# Side-chain replacements in a nanobody against a MoaD family protein

The nanobody covered a patch of its target, a MoaD family protein, where a strand and the loop after it lay beside a helix. The patch had a hydrophobic middle flanked by acidic side chains. All structures and binding effects described here were predicted by computer, not measured in a laboratory.

Target sequence: MQIKFFAYLRDYTGCKTTDFPYEEDLYHLAHSLCDVYGDRLRKKMLTPDGEDLGEEIIILVNGRHVAHLGGIHAKLLPGDVVSIFPVVAGG

Starting nanobody: QLQLVESGGGLVQAGGSMRLSCAASRNIAYLVNGWHRQAPGKQRELVAKIFRTYTLYADSVKGRFTISRDNTKNTVYLQMNSLKVEDTAVYYCAAFVRGEGDFYWGQGTQVTVSS

Backbone model:
């Protein structure tokens, strides 16, 4: 599946776009991304207990906000494009 | 409990090759596995990571080092080619286990590259 990182998340991950192993839902994908890229990404991606998405992150699946797809439990397909943005102040 | 044991280190001439092995005490195929190294007087740095078929390399080793895994042997490898004196370090195998909060580390294996 294809993952796109935006803004300062590119510095945390060292890439703009990567082909990443398929995960069945966003929960597993988010955790696997954090396991691979490390703690700077984890602090933005997940709540401290790891049970939900962080408040300062926006995730789109094929251009749709995950809030409309089941949040962190949104189901994913192998061909999906997941875009990950930080929330920026003021807009 | 996970145990990781590195082997394959030693002395090698610059330009040479060496293969490190990391044997795990149980299945680690579903985990993020990696190699790190620590040169004298420096901080431990990432060398390579593997997650399923996904691999990630430090810029200093790209094109020279290859991480791989044999899941039937619970073993992770680091093939090191075109070795440089700057590659001299203790190399550590690592595995990340979610829920246990941290990385499991091996004891390390010394790699010394002589000019």
């Amino acid at each position: 599946m294809q993952i796109k990182f935006f803004a300062y998340l590119r510095d945390y991950t060292g890439c703009k776009t990567t082909d990443f192993p398929y995960e069945e839902d966003l929960y597993h994908l988010a955790h696997s991304l954090c396991d691979v890229y490390g703690d700077r990404l984890r602090k933005k991606m997940l709540t401290p207990d790891g049970e939900d998405l962080g408040e300062e992150i926006i995730i789109l699946v094929n251009g749709r906000h995950v809030a409309h797809l089941g949040g962190i439990h949104a189901k994913l397909l192998p061909g999906d494009v997941v875009s990950i943005f930080p929330v920026v102040a003021g807009g | 409990q996970l145990q990781l044991v590195e082997s394959g280190g030693g002395l090698v001439q610059a330009g040479g090759s060496m293969r490190l092995s990391c044997a795990a005490s149980r299945n680690i195929a579903y985990l993020v596995n990696g190699w790190h190294r620590q040169a004298p007087g420096k901080q431990r740095e990432l060398v390579a990571k593997i997650f399923r078929t996904y691999t990630l390399y430090a810029d200093s080793v790209k094109g020279r080092f290859t991480i791989s895994r044999d899941n039937t042997k619970n073993t992770v490898y680091l093939q090191m080619n075109s070795l440089k004196v700057e590659d001299t370090a203790v190399y550590y195998c690592a595995a990340f286990v979610r829920g246990e909060g941290d990385f499991y580390w091996g004891q390390g294996t010394q790699v010394t590259v002589s000019s």

Numbering ran sequentially along each chain, without an antibody scheme. In the binder's CDR2 loop, F51 and Y54 covered target F20, P21 and V36, while R52 reached target E23 and K49 met the backbone of target V36. Binder V32 in CDR1, with F96 and R98 in CDR3, gathered around target D35 on the helix. Each trial made replacements in the template, meaning the best binder so far, initially the starting nanobody.

Trial 1. Predicted binding strength for the F96H+R98T variant was lower than for the template. Binder F96 had rested against target D35, while R98 had formed a salt bridge with that aspartate and touched target H31. The variant could not be placed reliably. Losing the charge pair was a plausible cause, although the replacements were not separated.

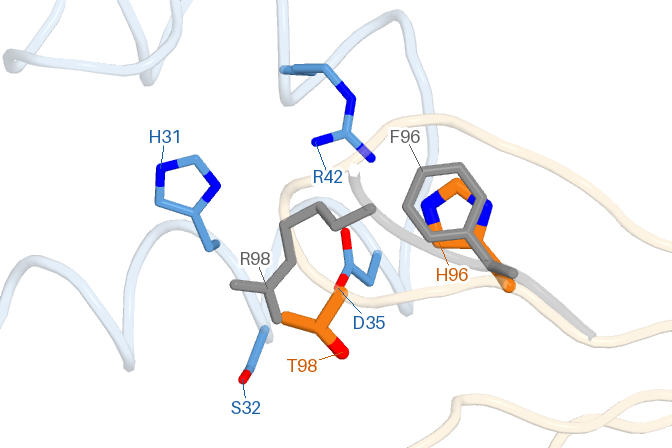
F96H+R98T overlaid on the template's pose near target H31, S32, D35 and R42, with old side chains gray, new ones orange and target residues blue. In every panel, a dashed line is a polar contact in that particular model; only those that persist from model to model count as bonds in the text.

Trial 2. With Y54L, predicted binding went up sharply. The tyrosine had spread across target T18 to P21, V36 and Y37, hydrogen bonding to T18 and Y37. Leucine touched only target F20 and P21, so a wider footprint did not explain the gain. Perhaps it fitted this hydrophobic spot without the cost of accommodating a large ring and its hydroxyl. Y54L entered the template.

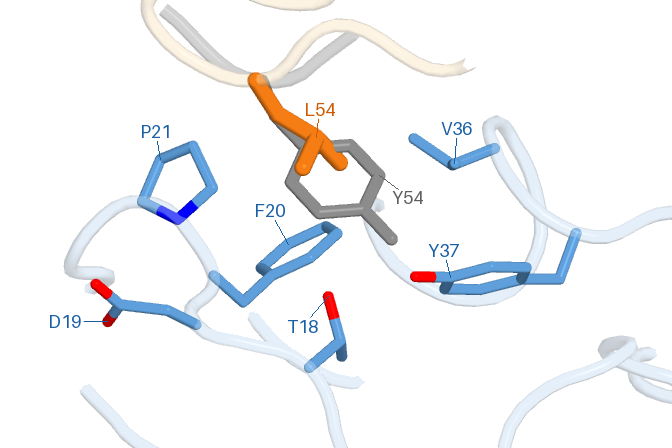
Y54L beside target T18, F20, P21 and Y37.

Trial 3. In terms of predicted binding, R52G+R98K was a large step backward from the template. The arginines had paired with target E23 and D35, and no dependable pose emerged without them. Glycine removed one charge and lysine shortened the other's reach, so either could have contributed.

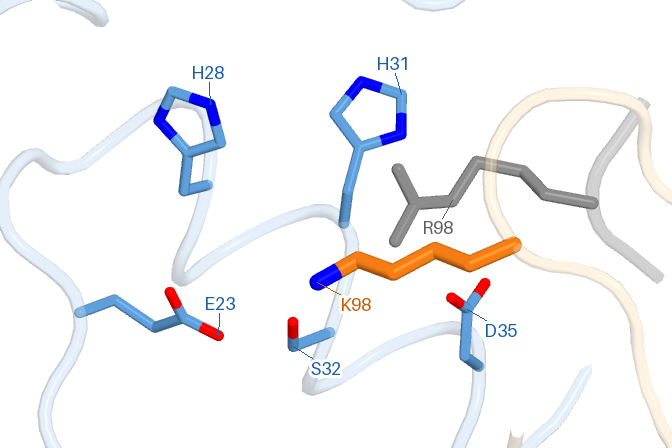
R98K overlaid on the template's pose near target H31, S32 and D35.

Trial 4. When L56I was introduced into the template, modelled binding improved. This CDR2 residue leaned on target Y37 both before and after. Isoleucine, branching closer to the backbone, may have presented a better-shaped surface to the ring. L56I was carried forward alongside Y54L.

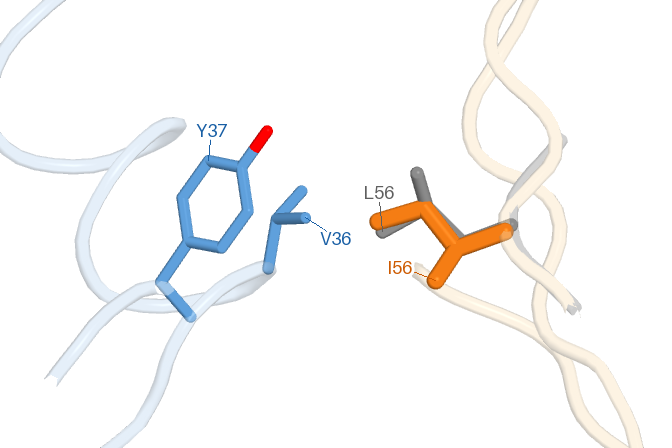
L56I beside target V36 and Y37.

Trial 5. R52H appeared detrimental to predicted binding. Histidine stayed against target P21 but lost arginine's salt bridge to E23 and its hydrogen bond to the Y22 backbone. A shorter, mostly uncharged side chain probably suited this acidic target loop less well.

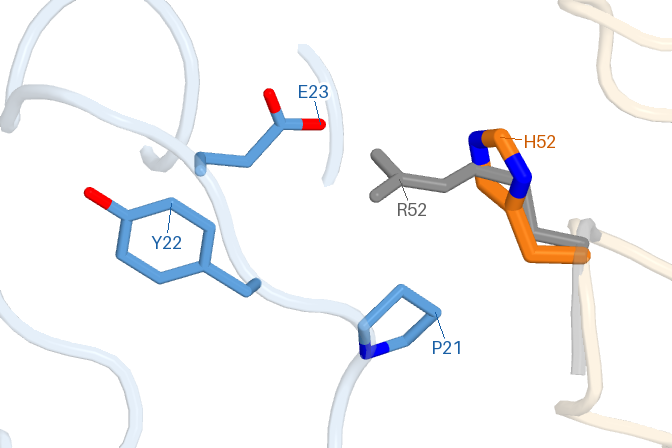
R52H beside target P21, Y22 and E23.

Trial 6. Computed binding strength for F51Y+R52K seemed about level with the template, which was retained. Tyrosine preserved the ring's contacts with target F20, P21, S32 and V36 and added hydrogen bonds to E23 and S32. Lysine kept the salt bridge to target E23 but lost the Y22 backbone bond. New hydrogen bonds need not bring a gain, since polar groups give up water to form them.

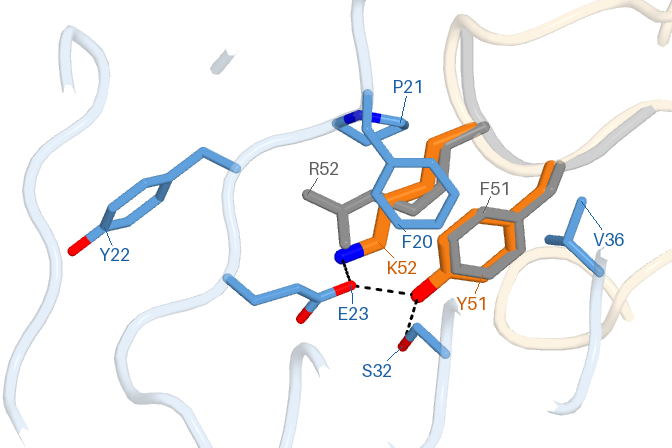
F51Y+R52K among target F20, P21, E23, S32 and V36.

Trial 7. With R52K alone, predicted binding stayed roughly put, and the template was unchanged. Lysine still lay against target P21 and paired with E23, suggesting that the charge mattered more than the missing bond to the Y22 backbone. Comparison with trial 6 also implied that F51Y had added little.

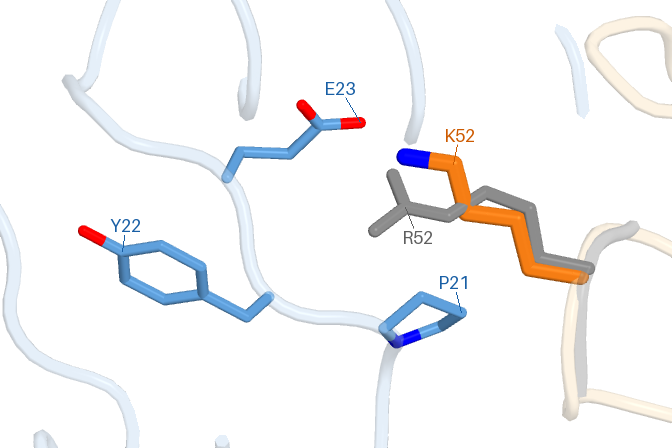
R52K beside target P21, Y22 and E23.

Trial 8. For modelled binding, R52I was a major setback relative to the template. Isoleucine maintained contact with target P21 but offered nothing polar to E23 or the Y22 backbone. Hydrophobic contact alone was apparently a poor substitute.

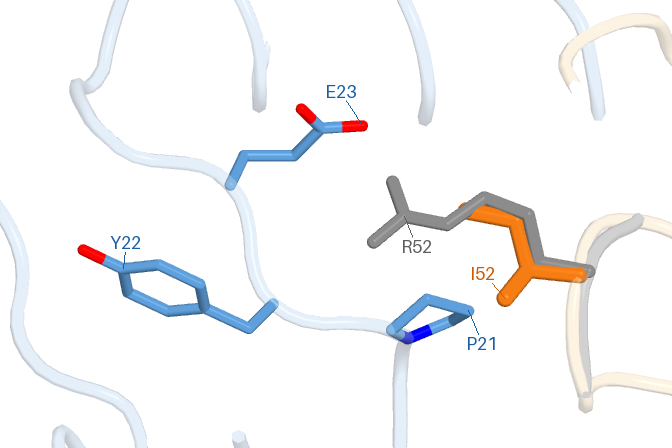
R52I beside target P21, Y22 and E23.

Trial 9. When F51L was introduced, predicted binding declined steeply. Phenylalanine had spanned target F20 and P21 on one side and S32 and V36 on the helix. The variant's placement was uncertain, but leucine probably could not fill the space that the phenylalanine and tyrosine rings had both occupied.

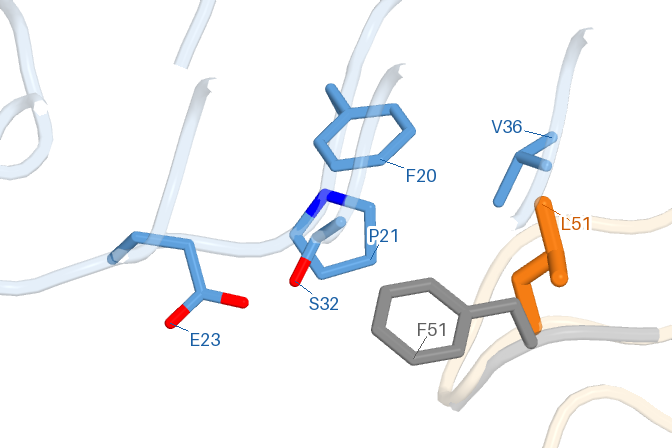
F51L overlaid on the template's pose among target F20, P21, S32 and V36.

Trial 10. V32I+D102T appeared highly detrimental to computed binding. Isoleucine touched target D35 and V36 just as valine had, and binder position 102 in CDR3 made no lasting target contact in either form. The contacts did not explain the loss, and neither replacement could be singled out.

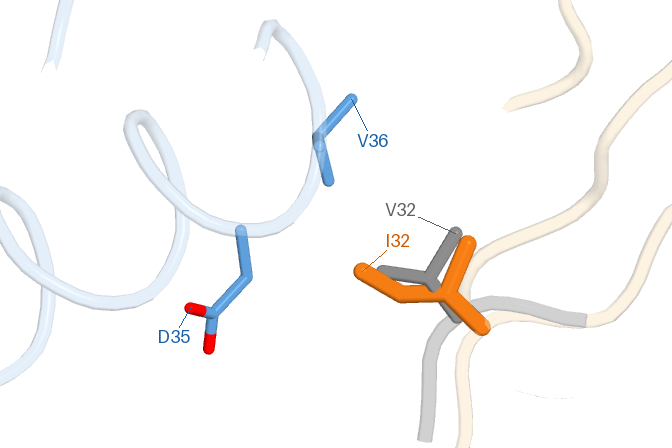
V32I beside target D35 and V36.

Trial 11. Predicted binding strength for R52L was far lower than for the template. Like isoleucine, leucine held on to target P21 while giving up E23 and the Y22 backbone. Similar results from differently branched side chains pointed to their shared nonpolar character.

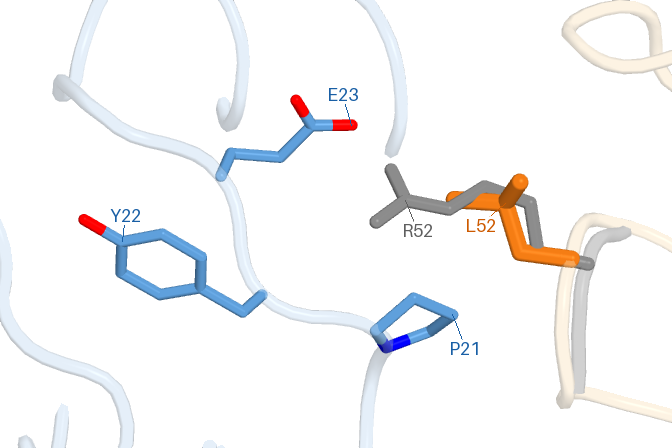
R52L beside target P21, Y22 and E23.

Trial 12. With F51Y+F96M, modelled binding went down. Tyrosine again added hydrogen bonds to target E23 and S32, and methionine took over phenylalanine's contact with target D35. Because F51Y had seemed neutral alongside R52K, suspicion fell on exchanging a rigid ring for a flexible chain at binder position 96, though F96M was not tested alone.

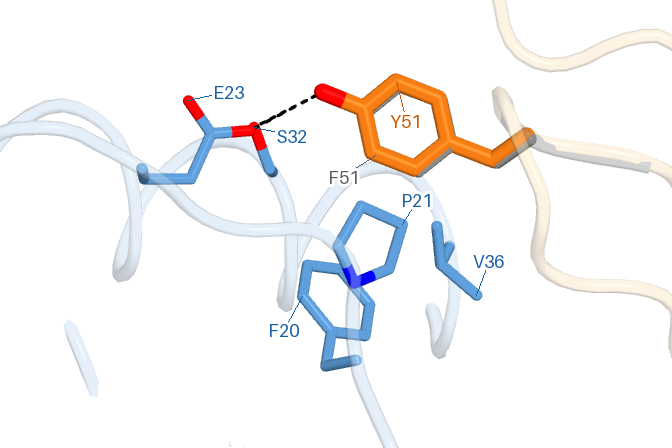
F51Y among target F20, P21, E23, S32 and V36.

Trial 13. In terms of expected binding, K49D was a long step backward. Lysine had donated a hydrogen bond to the backbone of target V36, and the variant had no trustworthy pose. Aspartate, shorter and negatively charged, was presumably unable to serve as a partner for a backbone carbonyl.

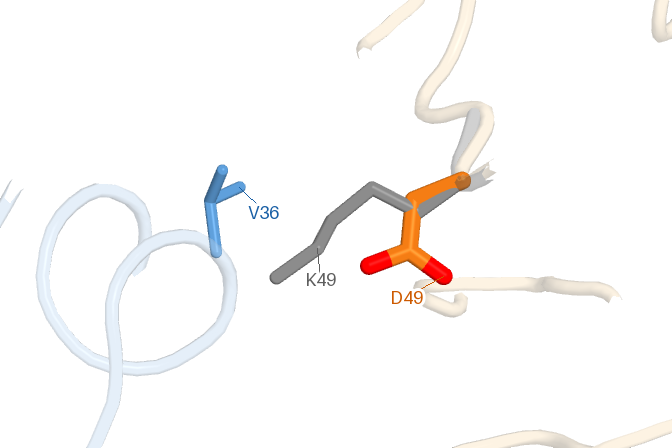
K49D overlaid on the template's pose near target V36.

Trial 14. When R52Y+F96Y was introduced, predicted binding fell sharply. The tyrosines still touched target P21 and D35 respectively, but the links to target Y22 and E23 vanished. Elsewhere, binder R98 lost its salt bridge to target D35, and binder L54 traded target P21 for V36. Binder K49 gained packing against target V36 and a hydrogen bond to the D35 backbone, apparently too little to offset the lost charge pairs.

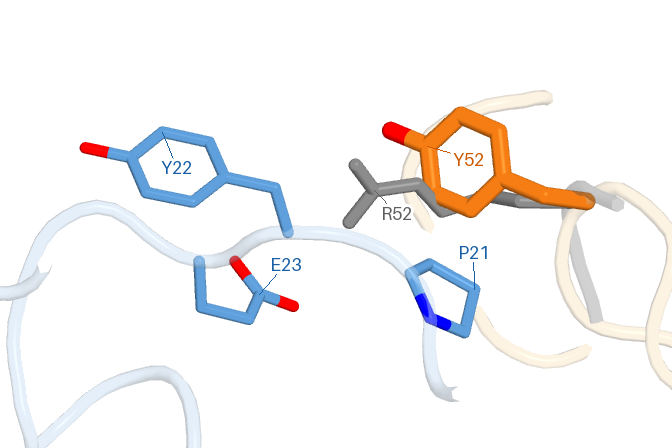
R52Y beside target P21, Y22 and E23.

Trial 15. R98Y appeared severely harmful to modelled binding. Arginine had lain against target H31 and paired with D35, whereas the tyrosine variant found no convincing placement. This single replacement supported the inference that the helix's aspartate favored a positive partner.

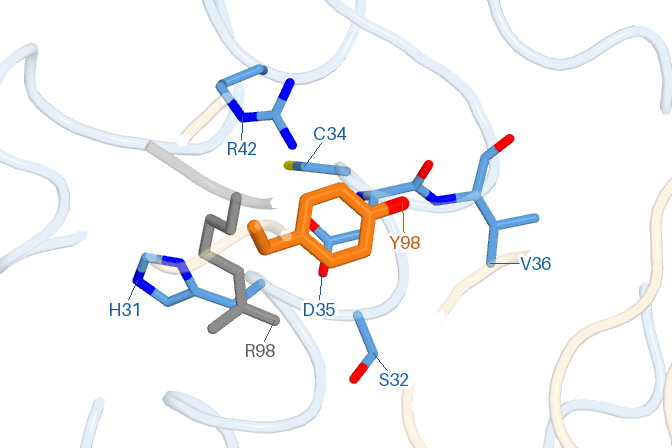
R98Y overlaid on the template's pose near target H31, D35 and R42.

Trial 16. Computed binding strength for R52G+F96M was lower than for the template. Glycine only grazed target P21 and lost Y22 and E23, while methionine stayed against target D35. Binder L54 also left target P21, and binder R98 left target H31. The drop was milder than with R52I or R52L, hinting that nonpolar bulk near target E23 carried a cost beyond the missing charge.

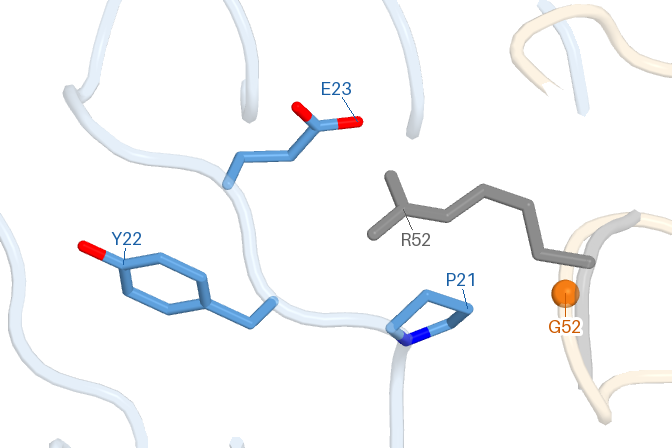
R52G beside target P21, Y22 and E23.

Trial 17. With V32Y, predicted binding dropped a long way. The small valine had sat against target D35 and V36. No reliable pose was obtained with tyrosine, whose ring was probably too large to fit so close to the helix.

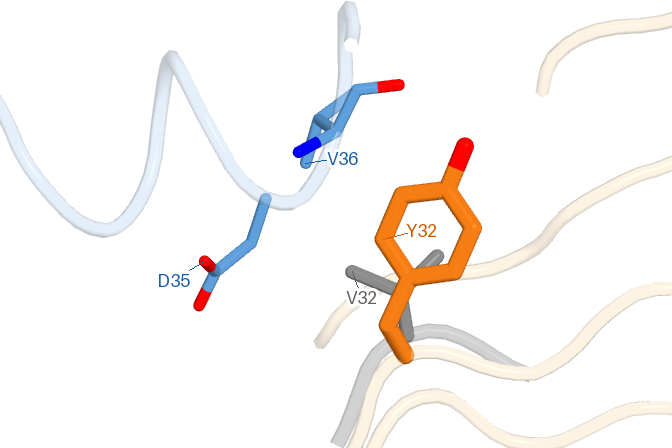
V32Y overlaid on the template's pose near target D35 and V36.

Trial 18. In terms of predicted binding, G99S+F103W was an improvement over the template. Neither CDR3 position touched the target consistently before or after, so direct contacts offered no explanation. Serine may have restrained the loop, or tryptophan may have supported it, but their effects were not separated. Both joined the template.

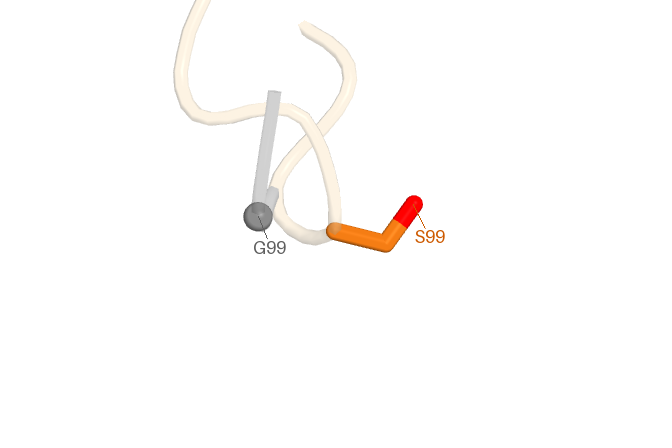
G99S, with no target residue near enough to be drawn.

Trial 19. When L54V+R98K was introduced, expected binding declined greatly. Binder L54 had covered target F20 and P21, and R98 had rested against target H31 and D35, forming a salt bridge with the latter. The variant could not be positioned with confidence. Both replacements kept the chemical class but shortened the side chain, so either may have left its partners out of reach.

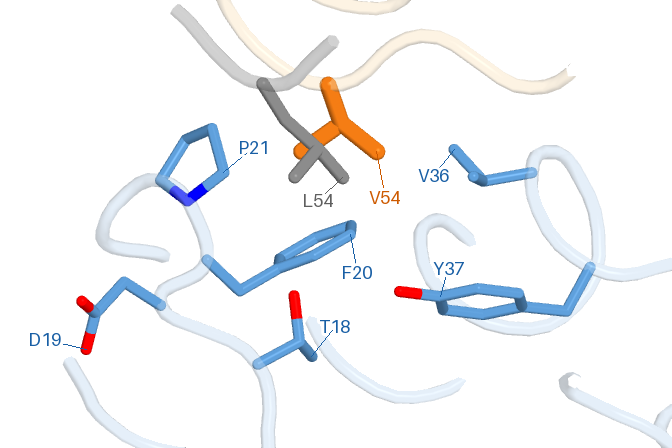
L54V overlaid on the template's pose near target F20, P21, V36 and Y37.

The best design was the template established in trial 18, carrying Y54L+L56I+G99S+F103W. It was predicted to bind far better than the starting nanobody, and its interface was modelled with confidence.

Final nanobody: QLQLVESGGGLVQAGGSMRLSCAASRNIAYLVNGWHRQAPGKQRELVAKIFRTLTIYADSVKGRFTISRDNTKNTVYLQMNSLKVEDTAVYYCAAFVRSEGDWYWGQGTQVTVSS

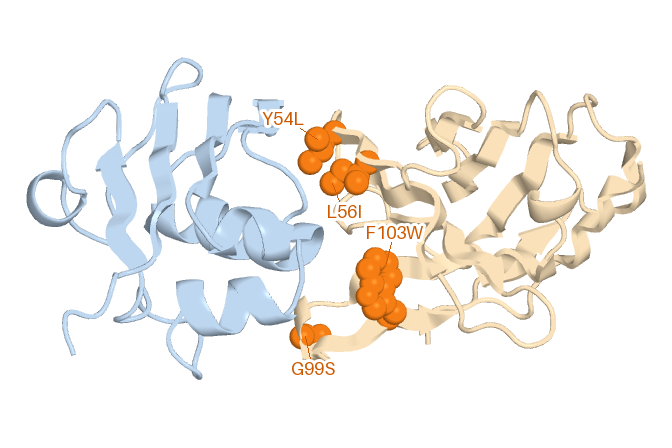
The final complex, with the target pale blue, the binder pale orange and side chains that differ from the start shown as orange spheres.

Over the target's hydrophobic middle, the predictions favored an aromatic ring at binder position 51, leucine at 54 against target F20 and P21, and isoleucine at 56 against target Y37. At the acidic flanks they favored positive charge: arginine or lysine at binder position 52 for target E23, and arginine at 98 for target D35. Lysine at 98 appeared only in pairs of replacements, both of which fared badly. Along the helix, the preferred binder residues were a small V32, a hydrogen-donating K49 and, less certainly, F96, with S99 and W103 helping as a pair away from the contacts.

The predictions argued against uncharged residues at binder positions 52 and 98, especially bulky nonpolar ones at 52. They also disfavored an acid at 49, a large ring at 32 and loss of the ring at 51.